# Shaping an antibody interface against an aldolase

Target, 2,4-dihydroxyhept-2-ene-1,7-dioic acid aldolase from Planktotalea frisia: MKAIASFPTHSANRYLAQLCDHFGRKIKAEHGDAKGSIEFSFGRCQLTASDSDLEILAQADDQTRLDQVIGILTSHLERFAFRENPFLDWQKIETNQPT

Starting antibody Fv: VH: DVQLQQSGAELVRPGASVKLSCKASGYTLTKYFYHWVKQTPVHGLEWIGAINLLRGTTAYSQKFKGKATKTADKSSSTAYMELRSLTSEDSAVYYCTIEPQGQLYLAYWGQGTLVTVSS VL: DIVMTQSPKSMSMSVGERVTLSCKASENIIFEESWYQQKPEQSPKLLIYGADTRFTGVPDRFTGSGSATDFTLTLSSVQAEDLADYYCGQSLTKPFTFGAGTKLELK

Here is the predicted structure of the unmutated complex.
């Protein structure tokens, strides 16, 4: 199951680095070239920064775990983007039924 | 090296309101999230909510919506919390504590404000 | 709401003994767990954040560990000044929540 959000900002790469560095203290996370990834035990995310936007793709095996990934990323971005009013408009992505 | 000074103890009657204050001192005083925490012997430490002094944005624990209202004066680096329609259940020590930007912990705590609601 | 469960509720120790306090979260909080010390008539004081990182000025005898749902605070050698209530808390999701505390007393 997947969801995607974007946050318009001129500081996208800074927030991407902050998120990856924060979680990277204890879990697998990395960033470079305006891209990043974080590997939670219950899901994962991929981050892409542009000059004007931070895009985040969240993935998990079920809705409950996906909501955990979404909630964690949203909560931390709100705390890192102190000088802004961040809003992540999460859109769920249709996935094929498992076979 | 941040110091938080909270307003003095309050003795109030049921049904009244009280406005608590928390003033931070130090360099770059508007770079913190200001949190309020209630402490009672029965319930321990309870998070009430937070305010971003720079943006004025707030968050509340669902339990305290309607009870607590947070405001701020960023020019003086002061956070306020009003508690309304006071009952004996509101008697507690109320702490102001700050979360440094991007750190995700409650680093510095005020001395606490005792609120006593009695008839 | 994420429930933080501490054990034991209290313990009596002699100076120099090793102490281990437990904190369990009802949901996976990764490492967004903190420990606070509160002495009588004082405000809480941050000891550990991020499960295992000592806050500035905290002595080396305090060690935090754990992840996901199971966390511990260890004092390698209790000192008289360590007699206090100890609280764990999570700052992952709102509402932020705290354990009921562990009281550490001197024999």

The site combined helical surfaces around His22 and Ile72 to Phe80 with loops bearing Phe42 and Phe82. It offered exposed hydrophobic side chains alongside the charges of Lys26, Glu78 and Arg79. Binder residues are prefixed H: (heavy) or L: (light) and numbered sequentially along each chain; target residues have no prefix.

Nothing was measured: all structures and effects on binding were computed predictions.

## Round 1

With arginine in place of both H:Glu99 and L:Leu92, the complex was predicted to be far less stable than the starting one. The variant could not be placed reliably on the target, so its contacts were unknown. H:Glu99 had formed a salt bridge with Arg79, and L:Leu92 had rested against Ile72. Reversing the first charge or adding one at a hydrophobic contact could each have been costly.

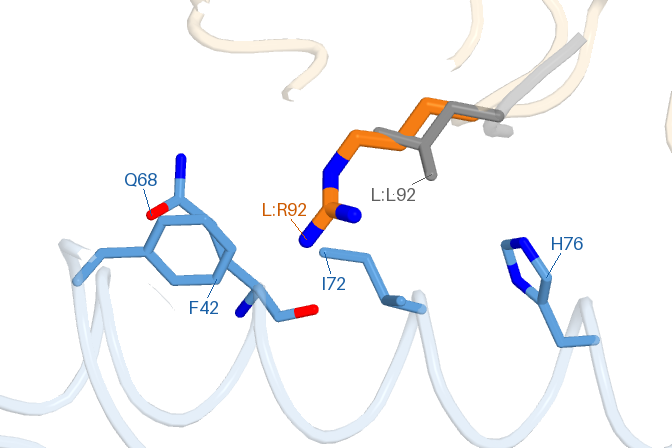
Arginine in place of L:Leu92, overlaid on the earlier pose near Phe42, Gln68, Ile72 and His76, with the old side chain gray, the new one orange and the target blue. In every panel, a dashed line is a polar contact in that particular model; some don't hold up in repeat predictions, and the text doesn't count them.

## Round 2

Introduced into the starting design, isoleucine in place of L:Leu92 produced a predicted gain in binding and was kept. Like leucine, it touched Ile72 and made a backbone hydrogen bond to Ser75. Elsewhere, L:Thr93 now met Ile72 and H:Leu104 reached His22, suggesting that branching closer to the backbone let the surfaces settle together more snugly.

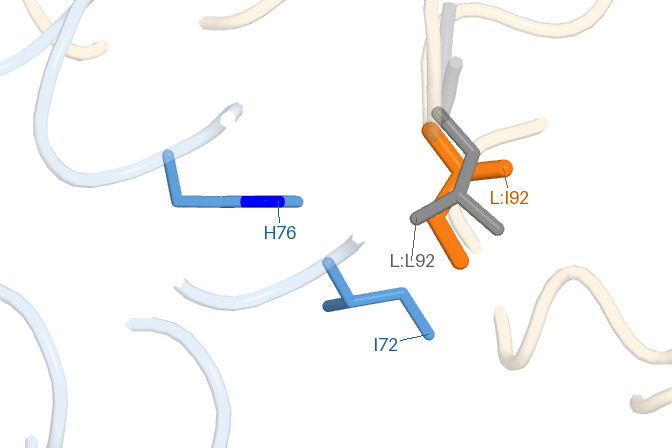
Isoleucine in place of L:Leu92, beside Ile72 and His76.

## Round 3

Given tyrosine in place of H:Leu54, the binder was expected to bind less readily than the best design so far, so leucine stayed. Both side chains lay against Phe82 and Arg83, and the contacts did not explain the loss.

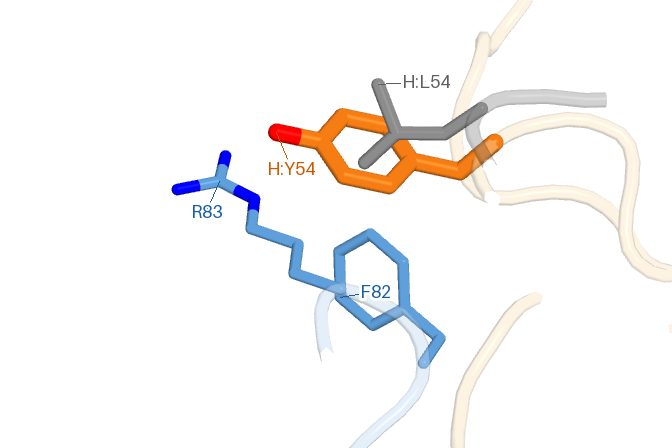
Tyrosine in place of H:Leu54, with Phe82 and Arg83.

## Round 4

With glutamine in place of H:Asn52, the target was predicted to be bound far worse than by the best design so far. Glutamine still touched Phe82 but lost the hydrogen bond to its backbone, probably because the extra methylene displaced the amide. Contacts of H:Phe33 with Arg79 and L:Thr93 with Ile72 also went, although H:Arg55 gained a hydrogen bond to the Arg83 backbone.

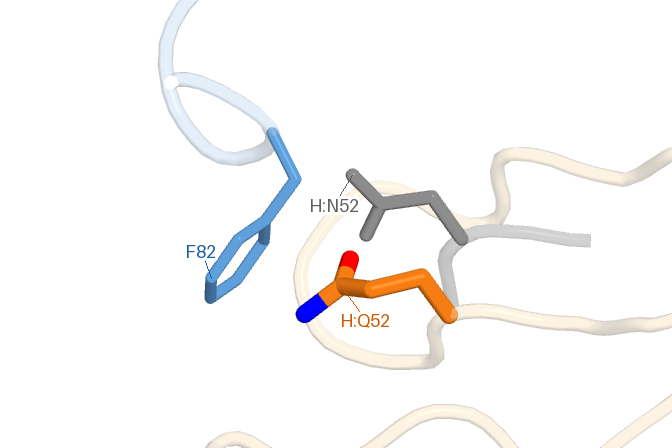
Glutamine in place of H:Asn52, next to Phe82.

## Round 5

For the variant with serine in place of H:Asn52 and tyrosine in place of L:Phe96, computed affinity declined sharply. Serine only grazed Phe82 and made no hydrogen bond to its backbone. Tyrosine kept the ring against Arg79 and added a hydrogen bond to it. Serine's short reach was a plausible cause, though the replacements were not tested separately.

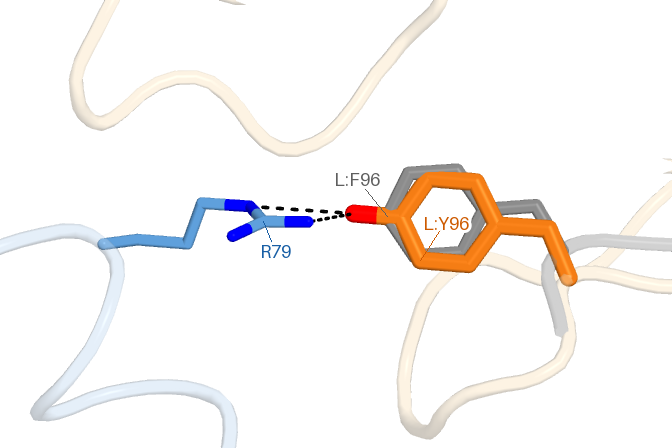
Tyrosine in place of L:Phe96, beside Arg79.

## Round 6

In the variant with valine in place of H:Phe33 and glycine in place of L:Asn28, the modelled hold on the target was far weaker. The phenyl ring had spanned Arg79 and Phe82, whereas valine scarcely reached Phe82. Glycine gave up asparagine's hydrogen bond to Ser41 and its contact with Phe42. Both replacements removed interacting surface, and either could have mattered.

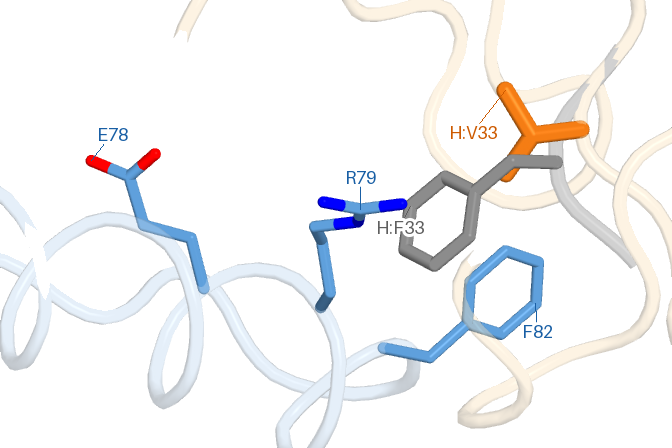
Valine in place of H:Phe33, with Glu78, Arg79 and Phe82.

## Round 7

Once the binder acquired proline in place of H:Arg55 and glutamate in place of L:Thr93, the predicted complex was much less stable. Proline touched Phe82 instead of Arg83, and neighbouring H:Leu54 lost both, perhaps because proline constrained the loop. Glutamate abandoned threonine's contacts with Gly71 and Ile72, a patch with little to offer a carboxylate.

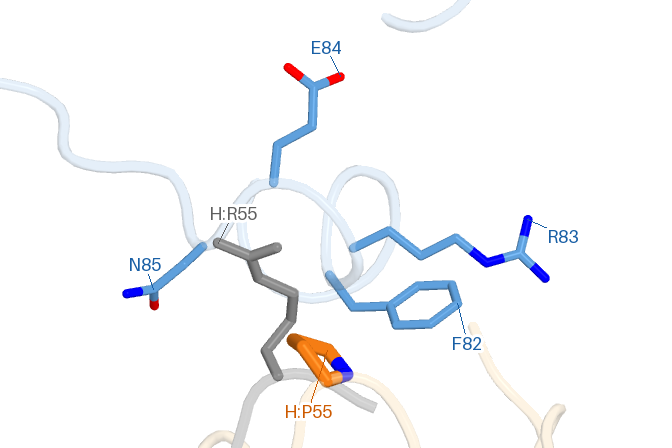
Proline in place of H:Arg55, near Phe82, Arg83, Glu84 and Asn85.

## Round 8

Introduced into the best design so far, glutamine in place of H:Leu104 produced a loss in predicted binding. It retained contact with His76 and Arg79, and even hydrogen-bonded to the latter, but no longer reached His22. The new bond probably did not repay the lost packing and the cost of stripping water from an amide.

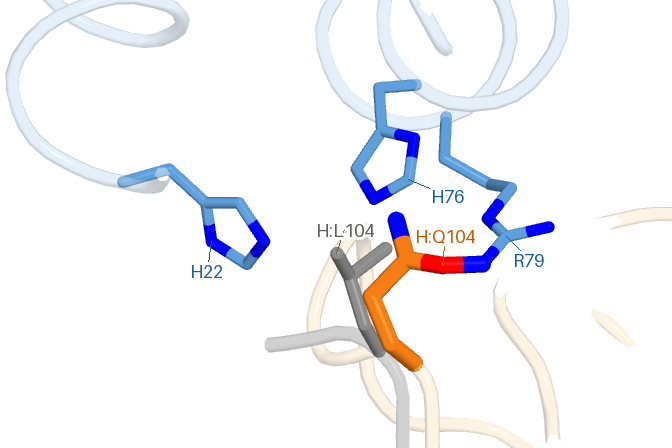
Glutamine in place of H:Leu104, among His22, His76 and Arg79.

## Round 9

Carrying arginine in place of L:Ser91 and glutamate in place of L:Ile92, the binder was expected to bind far less readily. Both backbone hydrogen bonds survived, but arginine brought a positive charge close to Arg79, while glutamate set a negative one against hydrophobic Ile72. L:Phe96 came away from Arg79, and H:Leu104 from both histidines, suggesting that ill-placed charge disturbed the surrounding packing.

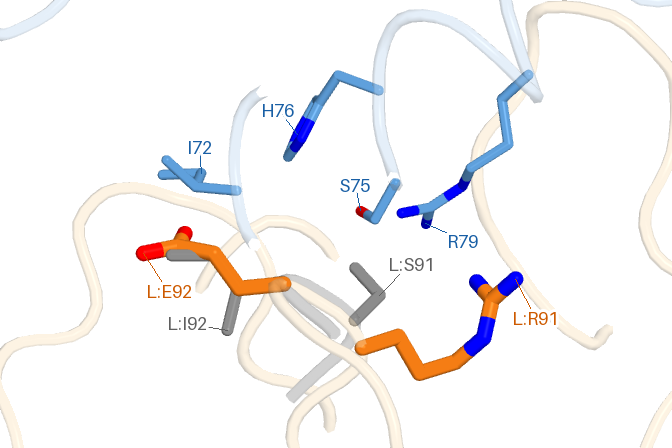
Arginine in place of L:Ser91 and glutamate in place of L:Ile92, with Ile72, Ser75, His76 and Arg79.

## Round 10

With threonine in place of H:Arg55 and phenylalanine in place of H:Leu104, the target was predicted to be bound better, and both were carried forward. Phenylalanine kept leucine's contacts with His22, His76 and Arg79 and extended to Phe80. Threonine still touched Arg83, without setting a like charge beside it. Fuller aromatic packing, reduced repulsion or both could have explained the gain.

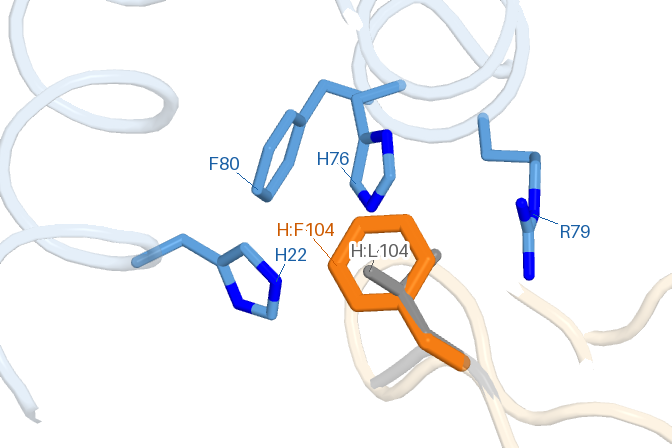
Phenylalanine in place of H:Leu104, among His22, His76, Arg79 and Phe80.

## Round 11

For the variant with valine in place of H:Phe33 and arginine in place of H:Phe104, computed affinity fell steeply. Valine lost Arg79 and Phe82. Arginine hydrogen-bonded to Ser75 but gave up His22 and Phe80, and probably repelled nearby Arg79, which also lost its contacts with L:Ser91 and L:Phe96.

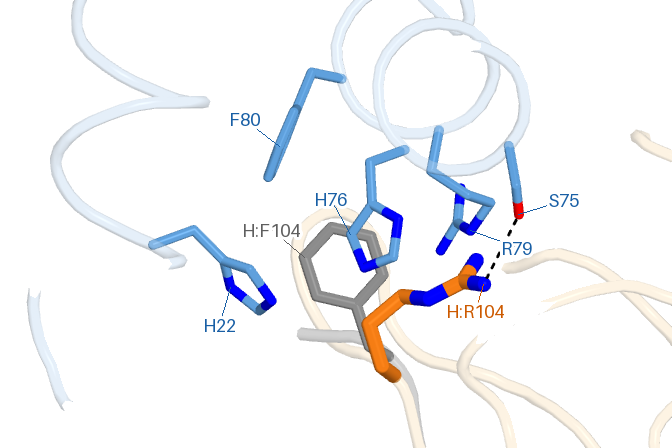
Arginine in place of H:Phe104, with His22, Ser75, His76, Arg79 and Phe80.

## Round 12

In the variant with tyrosine in place of H:Phe33 and leucine in place of L:Ile92, the modelled hold was weaker. Tyrosine still spanned Arg79 and Phe82 and added a hydrogen bond to the Glu78 backbone, while leucine kept isoleucine's partners. Undoing round 2 may have accounted for the loss, leaving tyrosine's own effect unresolved.

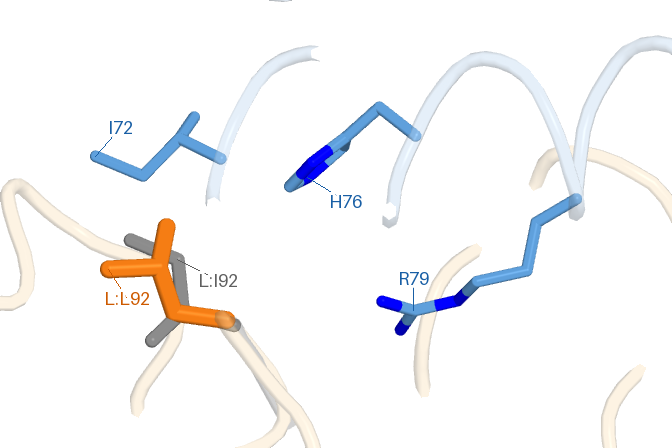
Leucine in place of L:Ile92, near Ile72, His76 and Arg79.

## Round 13

With tyrosine in place of H:Leu54 and valine in place of L:Thr93, the complex was predicted to be more stable, and both were kept. Tyrosine again lay against Phe82 and Arg83, and adjacent H:Thr55 now reached Glu84. Valine lost Gly71 but offered Ile72 a wholly nonpolar side chain. Tyrosine's loss in round 3 made valine the tempting explanation, but tyrosine's neighbour had since changed from arginine to threonine, so neither could be credited alone.

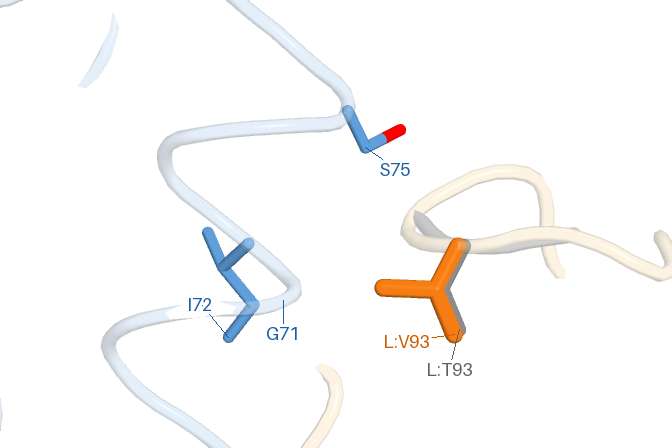
Valine in place of L:Thr93, beside Gly71, Ile72 and Ser75.

## Round 14

Introduced together, serine in place of H:Asn52 and tyrosine in place of H:Phe104 produced a large predicted loss in binding. Tyrosine preserved the ring's contacts, while serine again forfeited the hydrogen bond to the Phe82 backbone. The parallel with rounds 4 and 5 pointed to losing asparagine, though a cost from tyrosine's hydroxyl remained possible.

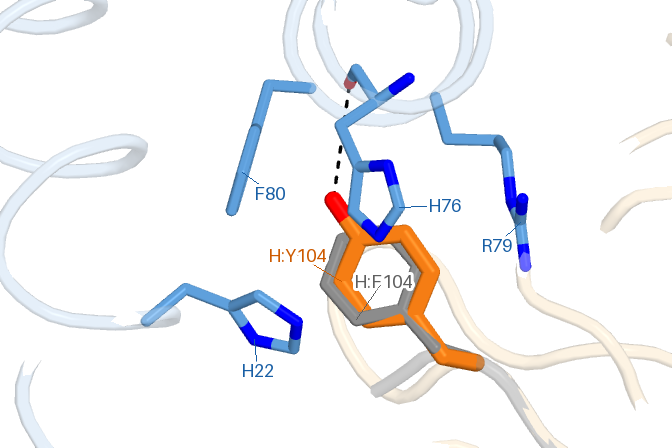
Tyrosine in place of H:Phe104, among His22, His76, Arg79 and Phe80.

## Round 15

Given serine in place of H:Thr55 and glutamate in place of L:Asp52, the binder was expected to bind about as before, and neither was adopted. Glutamate maintained the salt bridge to Lys26, while serine lost threonine's contacts with Arg83 and Glu84. Either those contacts contributed little or the replacements offset each other.

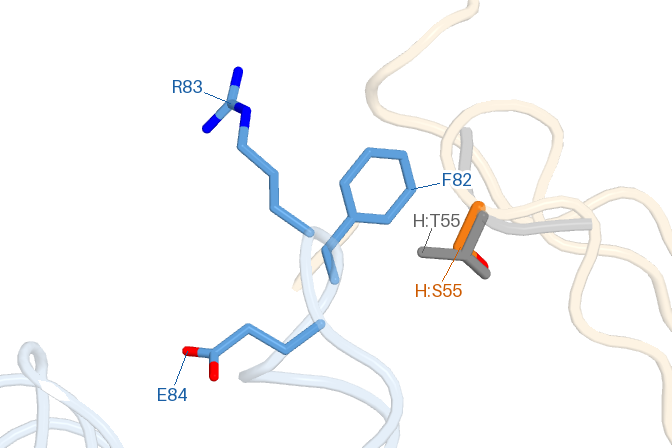
Serine in place of H:Thr55, near Phe82, Arg83 and Glu84.

## Round 16

With glutamine in place of H:Thr30, the target was predicted to be bound about as well as by the best design so far, so threonine stayed. It had only brushed Phe82, and glutamine found no lasting partner, as might happen at an interface's rim. A new hydrogen bond from H:Tyr54 to Arg83 brought no evident benefit.

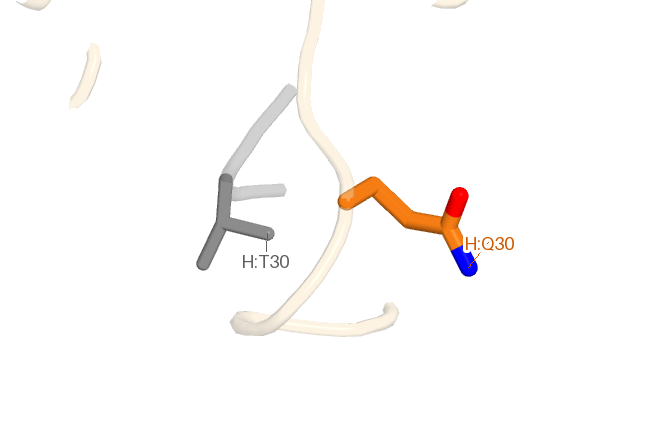
Glutamine in place of H:Thr30, with no target residue near enough to draw.

## Round 17

For the variant with methionine in place of H:Lys31, computed affinity held roughly steady, and lysine was retained. Methionine exchanged contact with Phe82 for contact with Arg83, apparently an even trade between two long, flexible side chains.

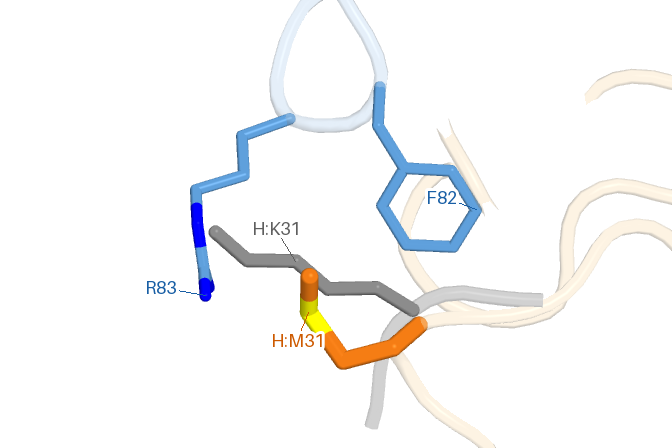
Methionine in place of H:Lys31, with Phe82 and Arg83.

## Round 18

In the variant with asparagine in place of H:Gly102, the modelled hold was essentially unchanged, and glycine remained. Asparagine settled against Phe80, which glycine had only skimmed, but H:Gln101 lost its hydrogen bond to that residue's backbone. The two effects may have cancelled.

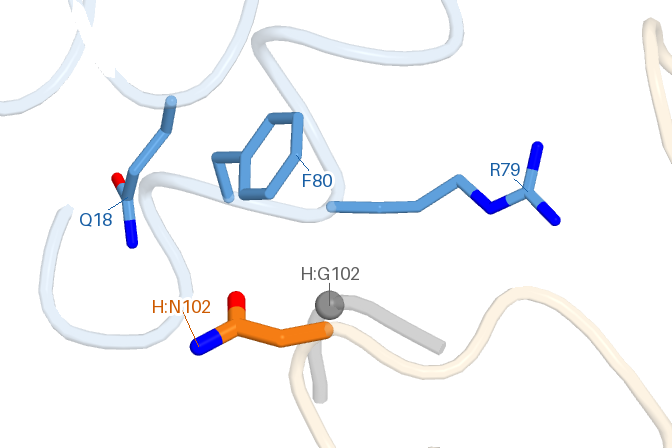
Asparagine in place of H:Gly102, near Gln18, Arg79 and Phe80.

## The resulting design

The best design overall came from round 13: VH: DVQLQQSGAELVRPGASVKLSCKASGYTLTKYFYHWVKQTPVHGLEWIGAINLYTGTTAYSQKFKGKATKTADKSSSTAYMELRSLTSEDSAVYYCTIEPQGQFYLAYWGQGTLVTVSS VL: DIVMTQSPKSMSMSVGERVTLSCKASENIIFEESWYQQKPEQSPKLLIYGADTRFTGVPDRFTGSGSATDFTLTLSSVQAEDLADYYCGQSIVKPFTFGAGTKLELK

It carried H:Tyr54, H:Thr55, H:Phe104, L:Ile92 and L:Val93. Its interface was modelled with confidence, and its predicted binding was far better than the starting design's.

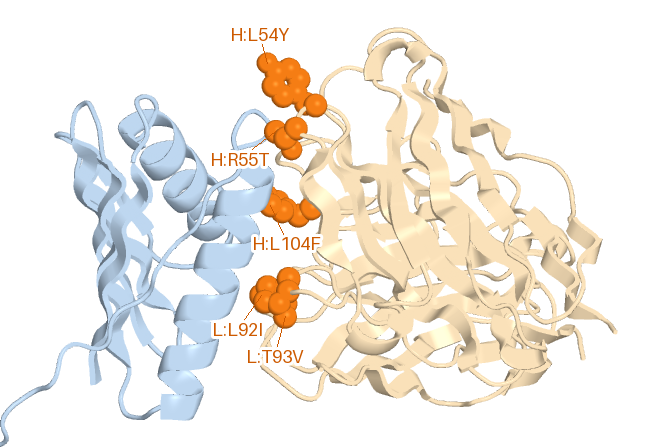
The whole final complex, with the target pale blue, the binder pale orange and side chains that differ from the start as orange spheres.

## What this target wants from a binder

The predictions favored surrounding Arg79 with an acid at H:99 and aromatic rings at H:33, H:104 and L:96. At H:104, phenylalanine also spanned His22, His76 and Phe80. The Phe82 backbone appeared to need the precise reach of asparagine at H:52, since every variant lacking it fared far worse. Over Ile72, the preferred design used branched hydrophobic residues, isoleucine at L:92 and valine at L:93, though only isoleucine's benefit was isolated.

Tyrosine at H:54 and threonine at H:55 lay against Arg83, each arriving as part of a favorable pair, while H:30, H:31 and H:102 tolerated the replacements tried. Either acid at L:52 paired with Lys26. The packing of L:Ile30 and L:Phe31 around Phe23, the hydrogen bonds from L:Glu32 to the histidines and the salt bridge from L:Lys94 to Glu78 remained, but were never probed.

The predictions argued against positive charge near Arg79, charged side chains over Ile72, proline at H:55 and shrinking H:Phe33, although these all came from paired replacements. They also gave no support to trading close packing for an extra hydrogen bond.